The starting design is a 94-residue minibinder that rests mainly through its fourth and fifth helices against transcription antitermination factor NusG from Flavobacteriaceae. Every structure and binding effect described here is a model's prediction, not an experimental measurement.

Target: MPWYVVVRTKPQHEIKTAQFLEKAGIEVFCPVITEVRQWSDRKRKVTVPLFKSYIFVKIQEKDRNAIFNAPGVLGFLKWLQKPAIAKDDEIEAIRSWLNNDRLGDFQVNQLKEGDEVEIKSGKMTNKKAIVKEVGNKKLKLILNELGWTLTANIQDLV

Starting design: MSSLVKPIYAALEYRYDNGLPVSDFVEVFAKLVKGKSMDELAELFKETAQDVFGMSEEHAKDIAESILEVAEDESQMVTLIGEYFVDRYLALHQ

Predicted complex (target, then binder):
Amino acid sequence: MPWYVVVRTKPQHEIKTAQFLEKAGIEVFCPVITEVRQWSDRKRKVTVPLFKSYIFVKIQEKDRNAIFNAPGVLGFLKWLQKPAIAKDDEIEAIRSWLNNDRLGDFQVNQLKEGDEVEIKSGKMTNKKAIVKEVGNKKLKLILNELGWTLTANIQDLV
Amino acid sequence: MSSLVKPIYAALEYRYDNGLPVSDFVEVFAKLVKGKSMDELAELFKETAQDVFGMSEEHAKDIAESILEVAEDESQMVTLIGEYFVDRYLALHQ
Repeated sequence: MPWYVVVRTKPQHEIKTAQFLEKAGIEVFCPVITEVRQWSDRKRKVTVPLFKSYIFVKIQEKDRNAIFNAPGVLGFLKWLQKPAIAKDDEIEAIRSWLNNDRLGDFQVNQLKEGDEVEIKSGKMTNKKAIVKEVGNKKLKLILNELGWTLTANIQDLV
Repeated sequence: MSSLVKPIYAALEYRYDNGLPVSDFVEVFAKLVKGKSMDELAELFKETAQDVFGMSEEHAKDIAESILEVAEDESQMVTLIGEYFVDRYLALHQ
């Protein structure tokens, strides 16, 4: 099975690019979240991409040119001067988090020094660990091959 | 003023043929375009995209404008363009 590459898009084109590629028969993962925004004198719910300016595309050799036909494609993300890739288990972890009713307040941050220590404190061999931060009910998913972390708050269901 | 398109293509080919890192091409590209403004880089992008990659003028213009919008300075713009060229070259030579 091919792995996911990370396609850089124009700002605010993530969903549009993903839809174009899906119509062309290319498997795309463009995770979205709901944000509540103050609009003048009222609140509105908006659907926004979780990863600003990036979408995940399951690459096959035949699809490379088709990717560049989509609107707003600026190229592929690089991490540590190599193409960034997301493994299927990393994508499934993100998908699992977004489908978990007990998790919310998702944030994507750049991977920083010290995050790898949190990975090694878990029992995860050759995997990116999920680290539960005591006291704040917060989880952190390390996406080492992407240079990112994903955090979420554990919410009490009512 | 001679076109940089052929030296750019030769550098892309050299990088591809020798399996060199993307950063090696970007470094060469930065030297080739040293001193160019962001507008000059956008024009070079459009010329190269059309001549080397067969992009339509409209498509090349759209991408050039997108790069201008996201780039903070000439150095970042050079990196963005160089990485785009490598990515397009790889797509054509799979």

On binder helix 5, Y84, R88 and A91 gather around target F68, while D87 reaches target F76 and K78. Helix 4 lies against target loop residues K10, P11 and L74, and helix 2 meets target K78 and Q81. Each variant is compared with its parent sequence, the best design up to that point.

## Variant 1: Y84V and Q94R

Binder Y84 rests against target F68 and L74, and the terminal Q94 against target E61. Are Y84V and Q94R together bad news for binding?

Yes, predicted binding suffers badly, and no reliable pose emerges. Valine probably cannot fill the aromatic ring's space, though either replacement could be responsible.

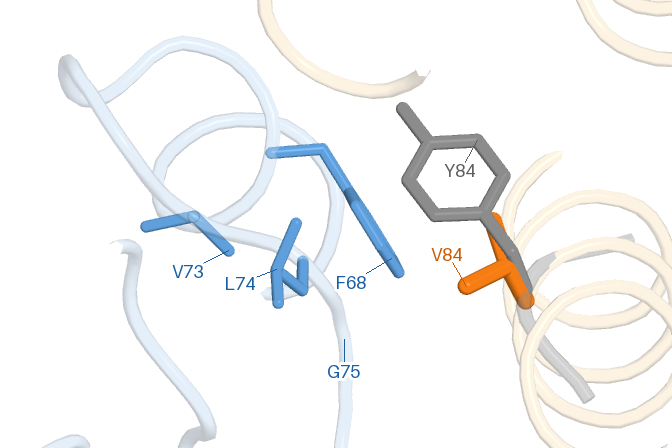
Y84V near target F68 and L74, with the old side chain gray, the new one orange and target residues blue. In every panel, a dashed line is a polar contact in that particular model; the text follows the consensus of the predictions, so the two can differ.

## Variant 2: A91K and Q94H

Binder A91 nestles among target R64, N65 and F68, while Q94 meets target E61. True or false: A91K with Q94H would favor binding?

False; the pair is predicted to disfavor it strongly, leaving the binder's placement uncertain. Lysine may be too long and too positive beside target R64, but its effect is not isolated.

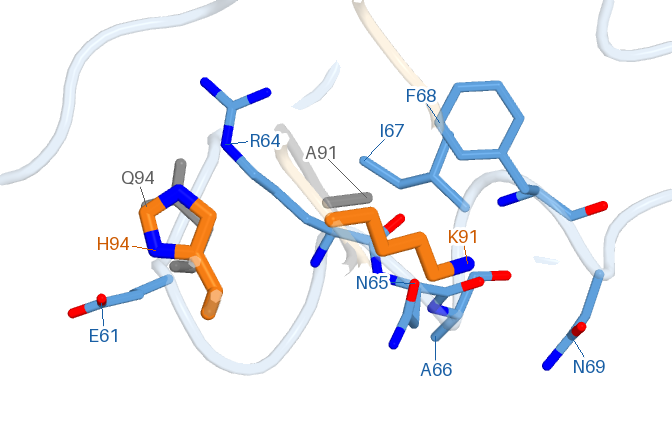
A91K and Q94H overlaid on the parent's pose, near target E61, R64, N65 and F68.

## Variant 3: R88K

Binder R88, on helix 5, lies against target F68. Is the R88K variant a poorer binder than the parent sequence?

Yes, it is modelled as poorer. Lysine keeps the positive charge and the contact, so arginine's flat guanidinium group may suit this aromatic neighborhood better.

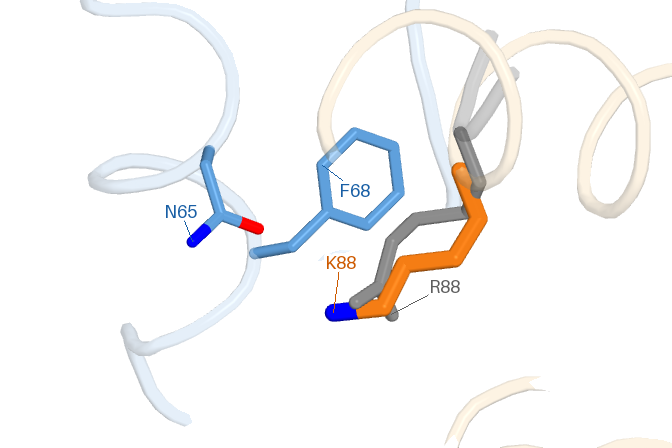
R88K beside target N65 and F68.

## Variant 4: R88E

R88E reverses the charge of the same arginine beside target F68. Should you prioritize it when choosing binders to make?

No, predicted binding falls steeply, with no dependable pose. The shorter, negative glutamate is probably a poor partner for the face of an aromatic ring.

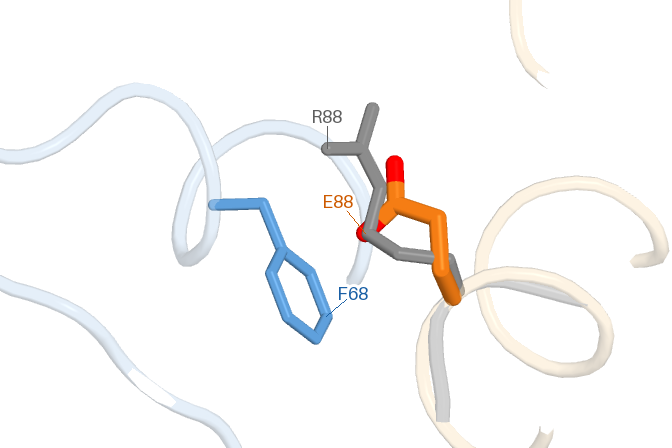
R88E overlaid on the parent's pose, beside target F68.

## Variant 5: E83K

Binder E83, on helix 5, only grazes target K78. Does E83K compromise binding?

Yes, computed binding is severely compromised, and the complex has no clear arrangement. Charges act at a distance, so repulsion from target K78 could matter despite the light contact.

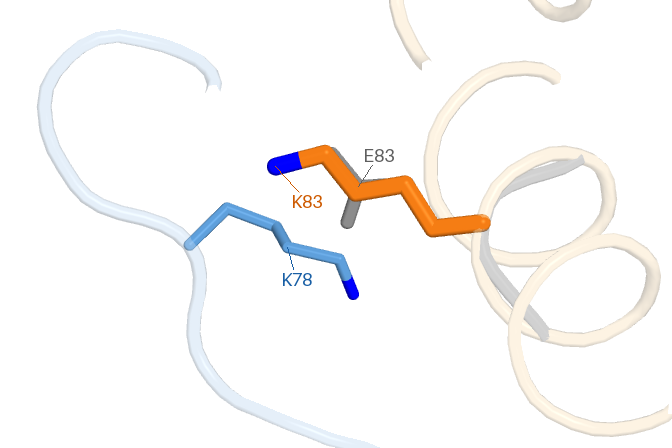
E83K overlaid on the parent's pose, near target K78.

## Variant 6: R88M

Methionine offers a long, uncharged substitute for the binder arginine against target F68. If you introduce R88M, does binding go down?

Yes, it is predicted to drop, although the contact remains. Since lysine also falls short, arginine's charge and shape may count together.

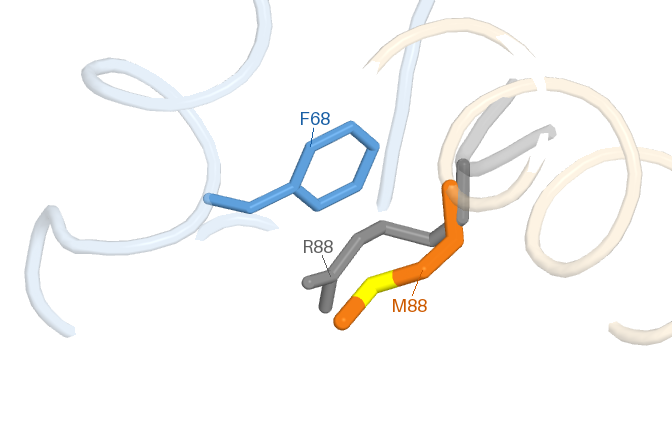
R88M beside target F68.

## Variant 7: S23Q and S66G

Binder S23, on helix 2, hydrogen bonds to target Q81, and binder S66, on helix 4, sits against target K10 and L74. Is S23Q with S66G bad news?

No, good news: predicted binding rises, and both replacements enter the parent sequence. The glutamine leans on target Q81 without the hydrogen bond, the glycine only brushes its neighbors, and binder E69 now meets target P11. Removing a side chain may let helix 4 settle better, but this pair cannot show which replacement helps.

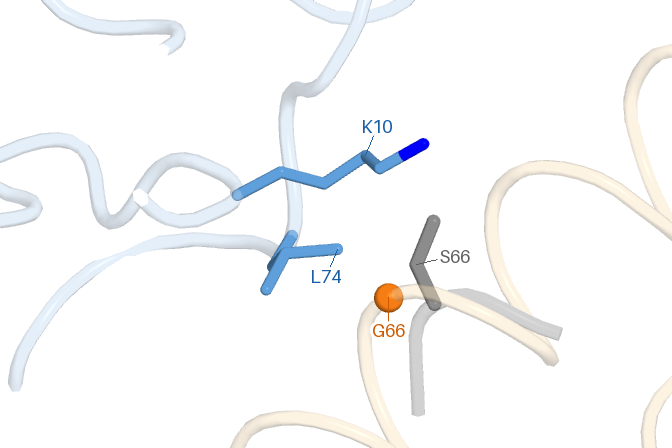
S66G beside target K10 and L74.

## Variant 8: I63T

Binder I63, on helix 4, presses against target L74. True or false: I63T would favor binding?

True in the model, and T63 is carried forward. Threonine only skims target V73 and L74, and binder D87 loses its hydrogen bond to the backbone of target F76. These contacts do not explain the gain.

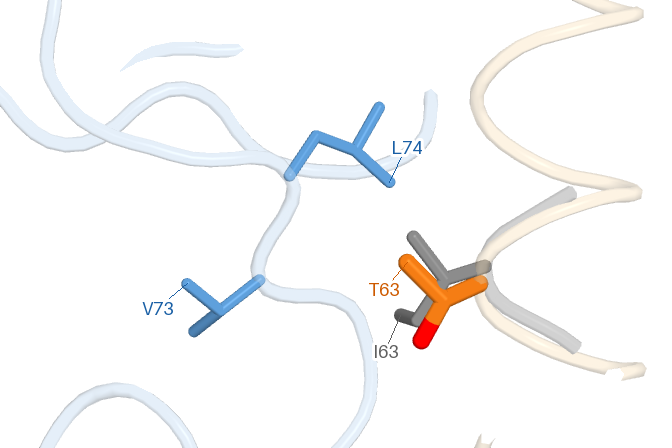
I63T beside target V73 and L74.

## Variant 9: G66Y

Binder G66 lightly touches target K10 and L74. Is the G66Y variant a poorer binder?

Yes, it is predicted to be far poorer, with no trustworthy pose. There is probably too little room for a ring between helix 4 and the target loops.

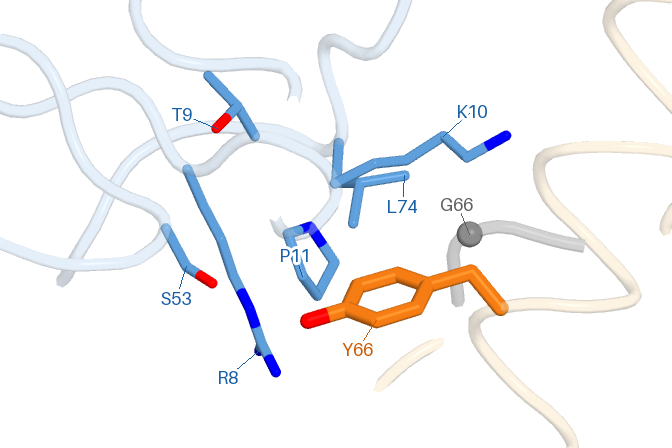
G66Y among target R8, K10, P11 and L74.

## Variant 10: L80K

Binder L80, on helix 5, lies along target R8. Does L80K deserve priority?

No, computed binding falls sharply. The lysine sits close to the positive target R8, so repulsion likely takes the place of comfortable nonpolar packing.

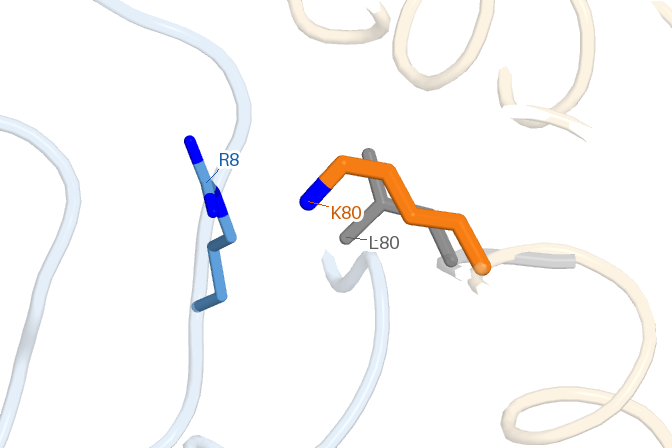
L80K beside target R8.

## Variant 11: D62W

Binder D62, on helix 4, forms a salt bridge with target K10. Would D62W compromise binding?

Yes, modelled binding weakens. Tryptophan rests against that lysine, but the packing apparently does not repay the lost charge pair.

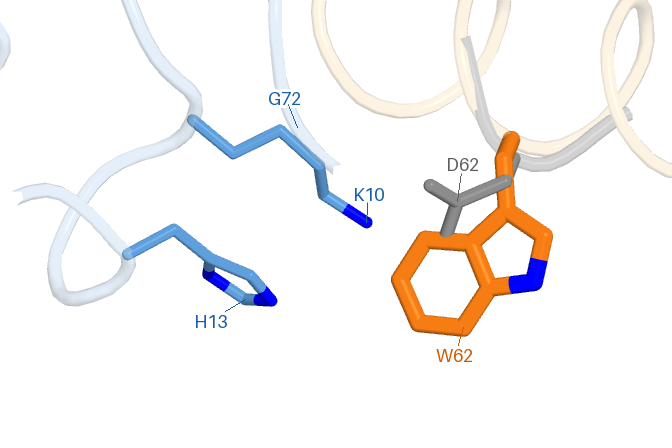
D62W near target K10, H13 and G72.

## Variant 12: Q23S

In the current parent sequence, binder Q23 makes only glancing contact with target Q81. If you restore serine with Q23S, does binding go down?

No, predicted binding holds about steady, and Q23 stays. Serine touches target Q81 just as lightly. This suggests that S66G supplies the gain in variant 7.

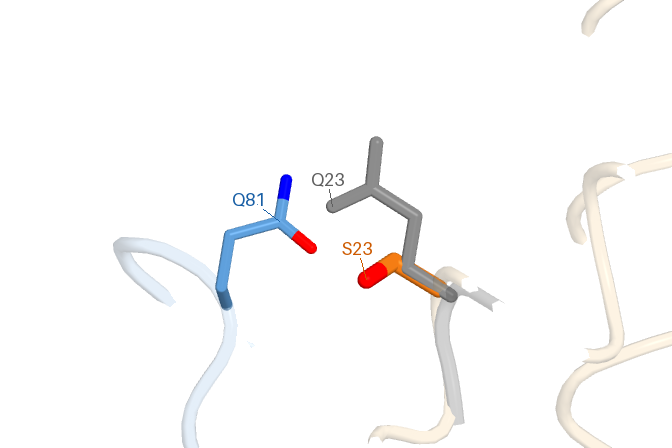
Q23S beside target Q81.

## Variant 13: D87V

Binder D87, on helix 5, contacts target F68 and F76 and forms a salt bridge with target K78. Is D87V bad news for binding?

Yes, it is expected to suffer greatly. Valine touches target R64, F68 and F76, but the salt bridge disappears and binder A91 loses contact with target R64. The missing charge pair is a likely contributor.

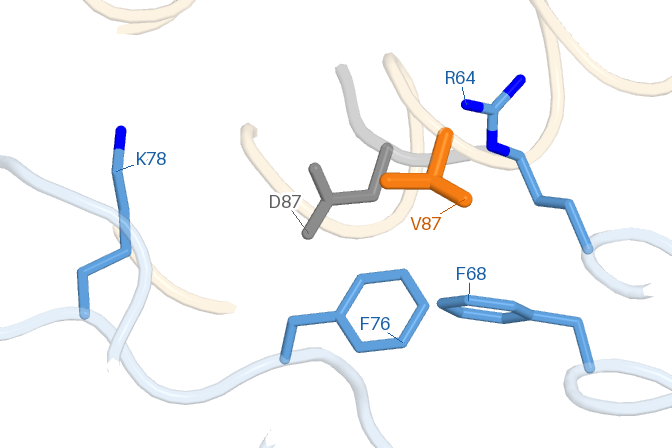
D87V among target R64, F68, F76 and K78.

## Variant 14: V86G

Binder V86, on helix 5, has no lasting contact with the target. True or false: V86G would favor binding?

True; predicted binding improves, and G86 joins the parent sequence. Glycine makes no steady contact either, but binder I67 now meets target L74, and binder R88 hydrogen bonds to target N69. The effect seems indirect, perhaps a small shift in how the helices sit.

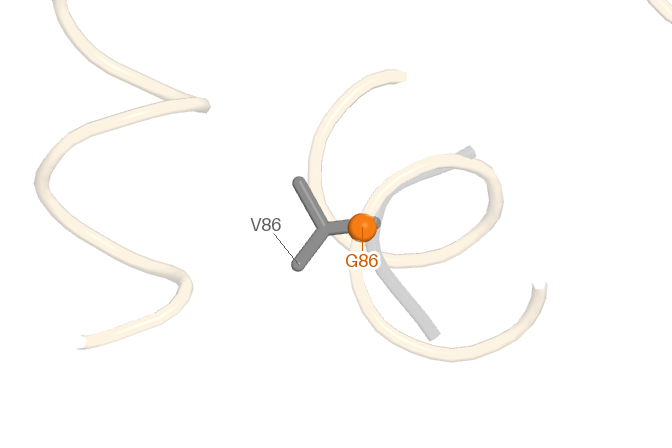
V86G, with no target residue near enough to be drawn.

## Variant 15: G66R

Binder G66 still just brushes target K10 and L74. Is the G66R variant a poorer binder than its parent sequence?

Yes, far poorer by prediction, and its placement is unresolved. As with tyrosine, crowding is plausible, and repulsion from target K10 may add to it.

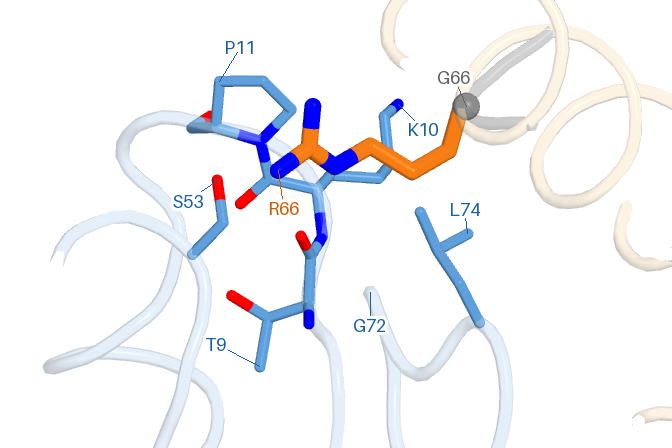
G66R overlaid on the parent's pose, near target K10, P11 and L74.

## Variant 16: D87F

Binder D87 still pairs with target K78 beside target F68 and F76. Should you put D87F high on your list?

No, modelled binding falls. Phenylalanine contacts target F68, F76 and P83 but gives up the salt bridge. Target K78 instead pairs with binder E83 and hydrogen bonds to binder Q23, while binder R88 bonds to the backbone of target F68. Binder Q23 and Q94 lose target Q81 and E61, respectively. The new contacts may partly offset losing aspartate, which would fit a milder setback than with valine.

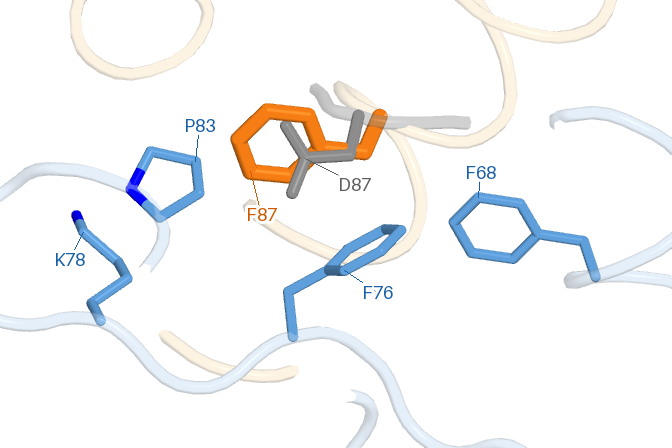
D87F among target F68, F76, K78 and P83.

## Variant 17: G66L and R88Q

Binder G66 skims target K10 and L74, while binder R88 lies on target F68 and hydrogen bonds to target N69. If you introduce G66L and R88Q, does binding go down?

Yes, it is predicted to drop a long way, leaving no convincing pose. Both bulk at position 66 and loss of the arginine fit earlier setbacks, so neither takes the blame alone.

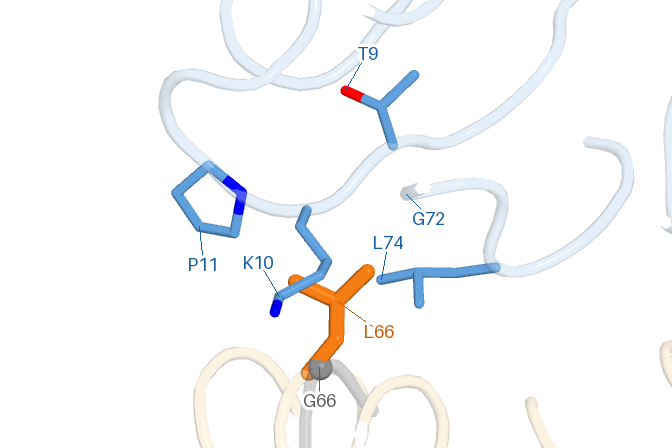
G66L overlaid on the parent's pose, near target K10, P11 and L74.

## The resulting design

The best design is variant 14, which carries S23Q, I63T, S66G and V86G and is predicted to bind far better than the start, with a confidently modelled interface.

Final sequence: MSSLVKPIYAALEYRYDNGLPVQDFVEVFAKLVKGKSMDELAELFKETAQDVFGMSEEHAKDTAEGILEVAEDESQMVTLIGEYFGDRYLALHQ

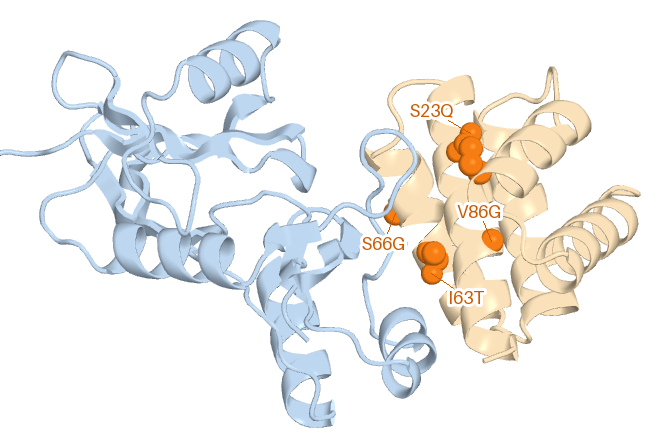
The whole final complex, with the target pale blue, the binder pale orange and side chains that differ from the start as orange spheres.

The predictions favor a binder whose helix 5 surrounds target F68. Arginine at binder position 88 outperforms every alternative tried. An aromatic Y84 and a small A91 also appear preferred, though each is changed only alongside position 94. The target's positive residues favor acidic or nonpolar partners: binder D62 for target K10, binder E83 and D87 for target K78, and binder L80 for target R8.

On helix 4, the predictions favor glycine at 66 and threonine over isoleucine at 63, with binder I67 and V70 covering target L74. Glycine also beats valine at binder position 86, while position 23 accepts serine or glutamine. They argue against bulk at 66, lysine at 80 or 83, and trading either aspartate's salt bridge for hydrophobic contact.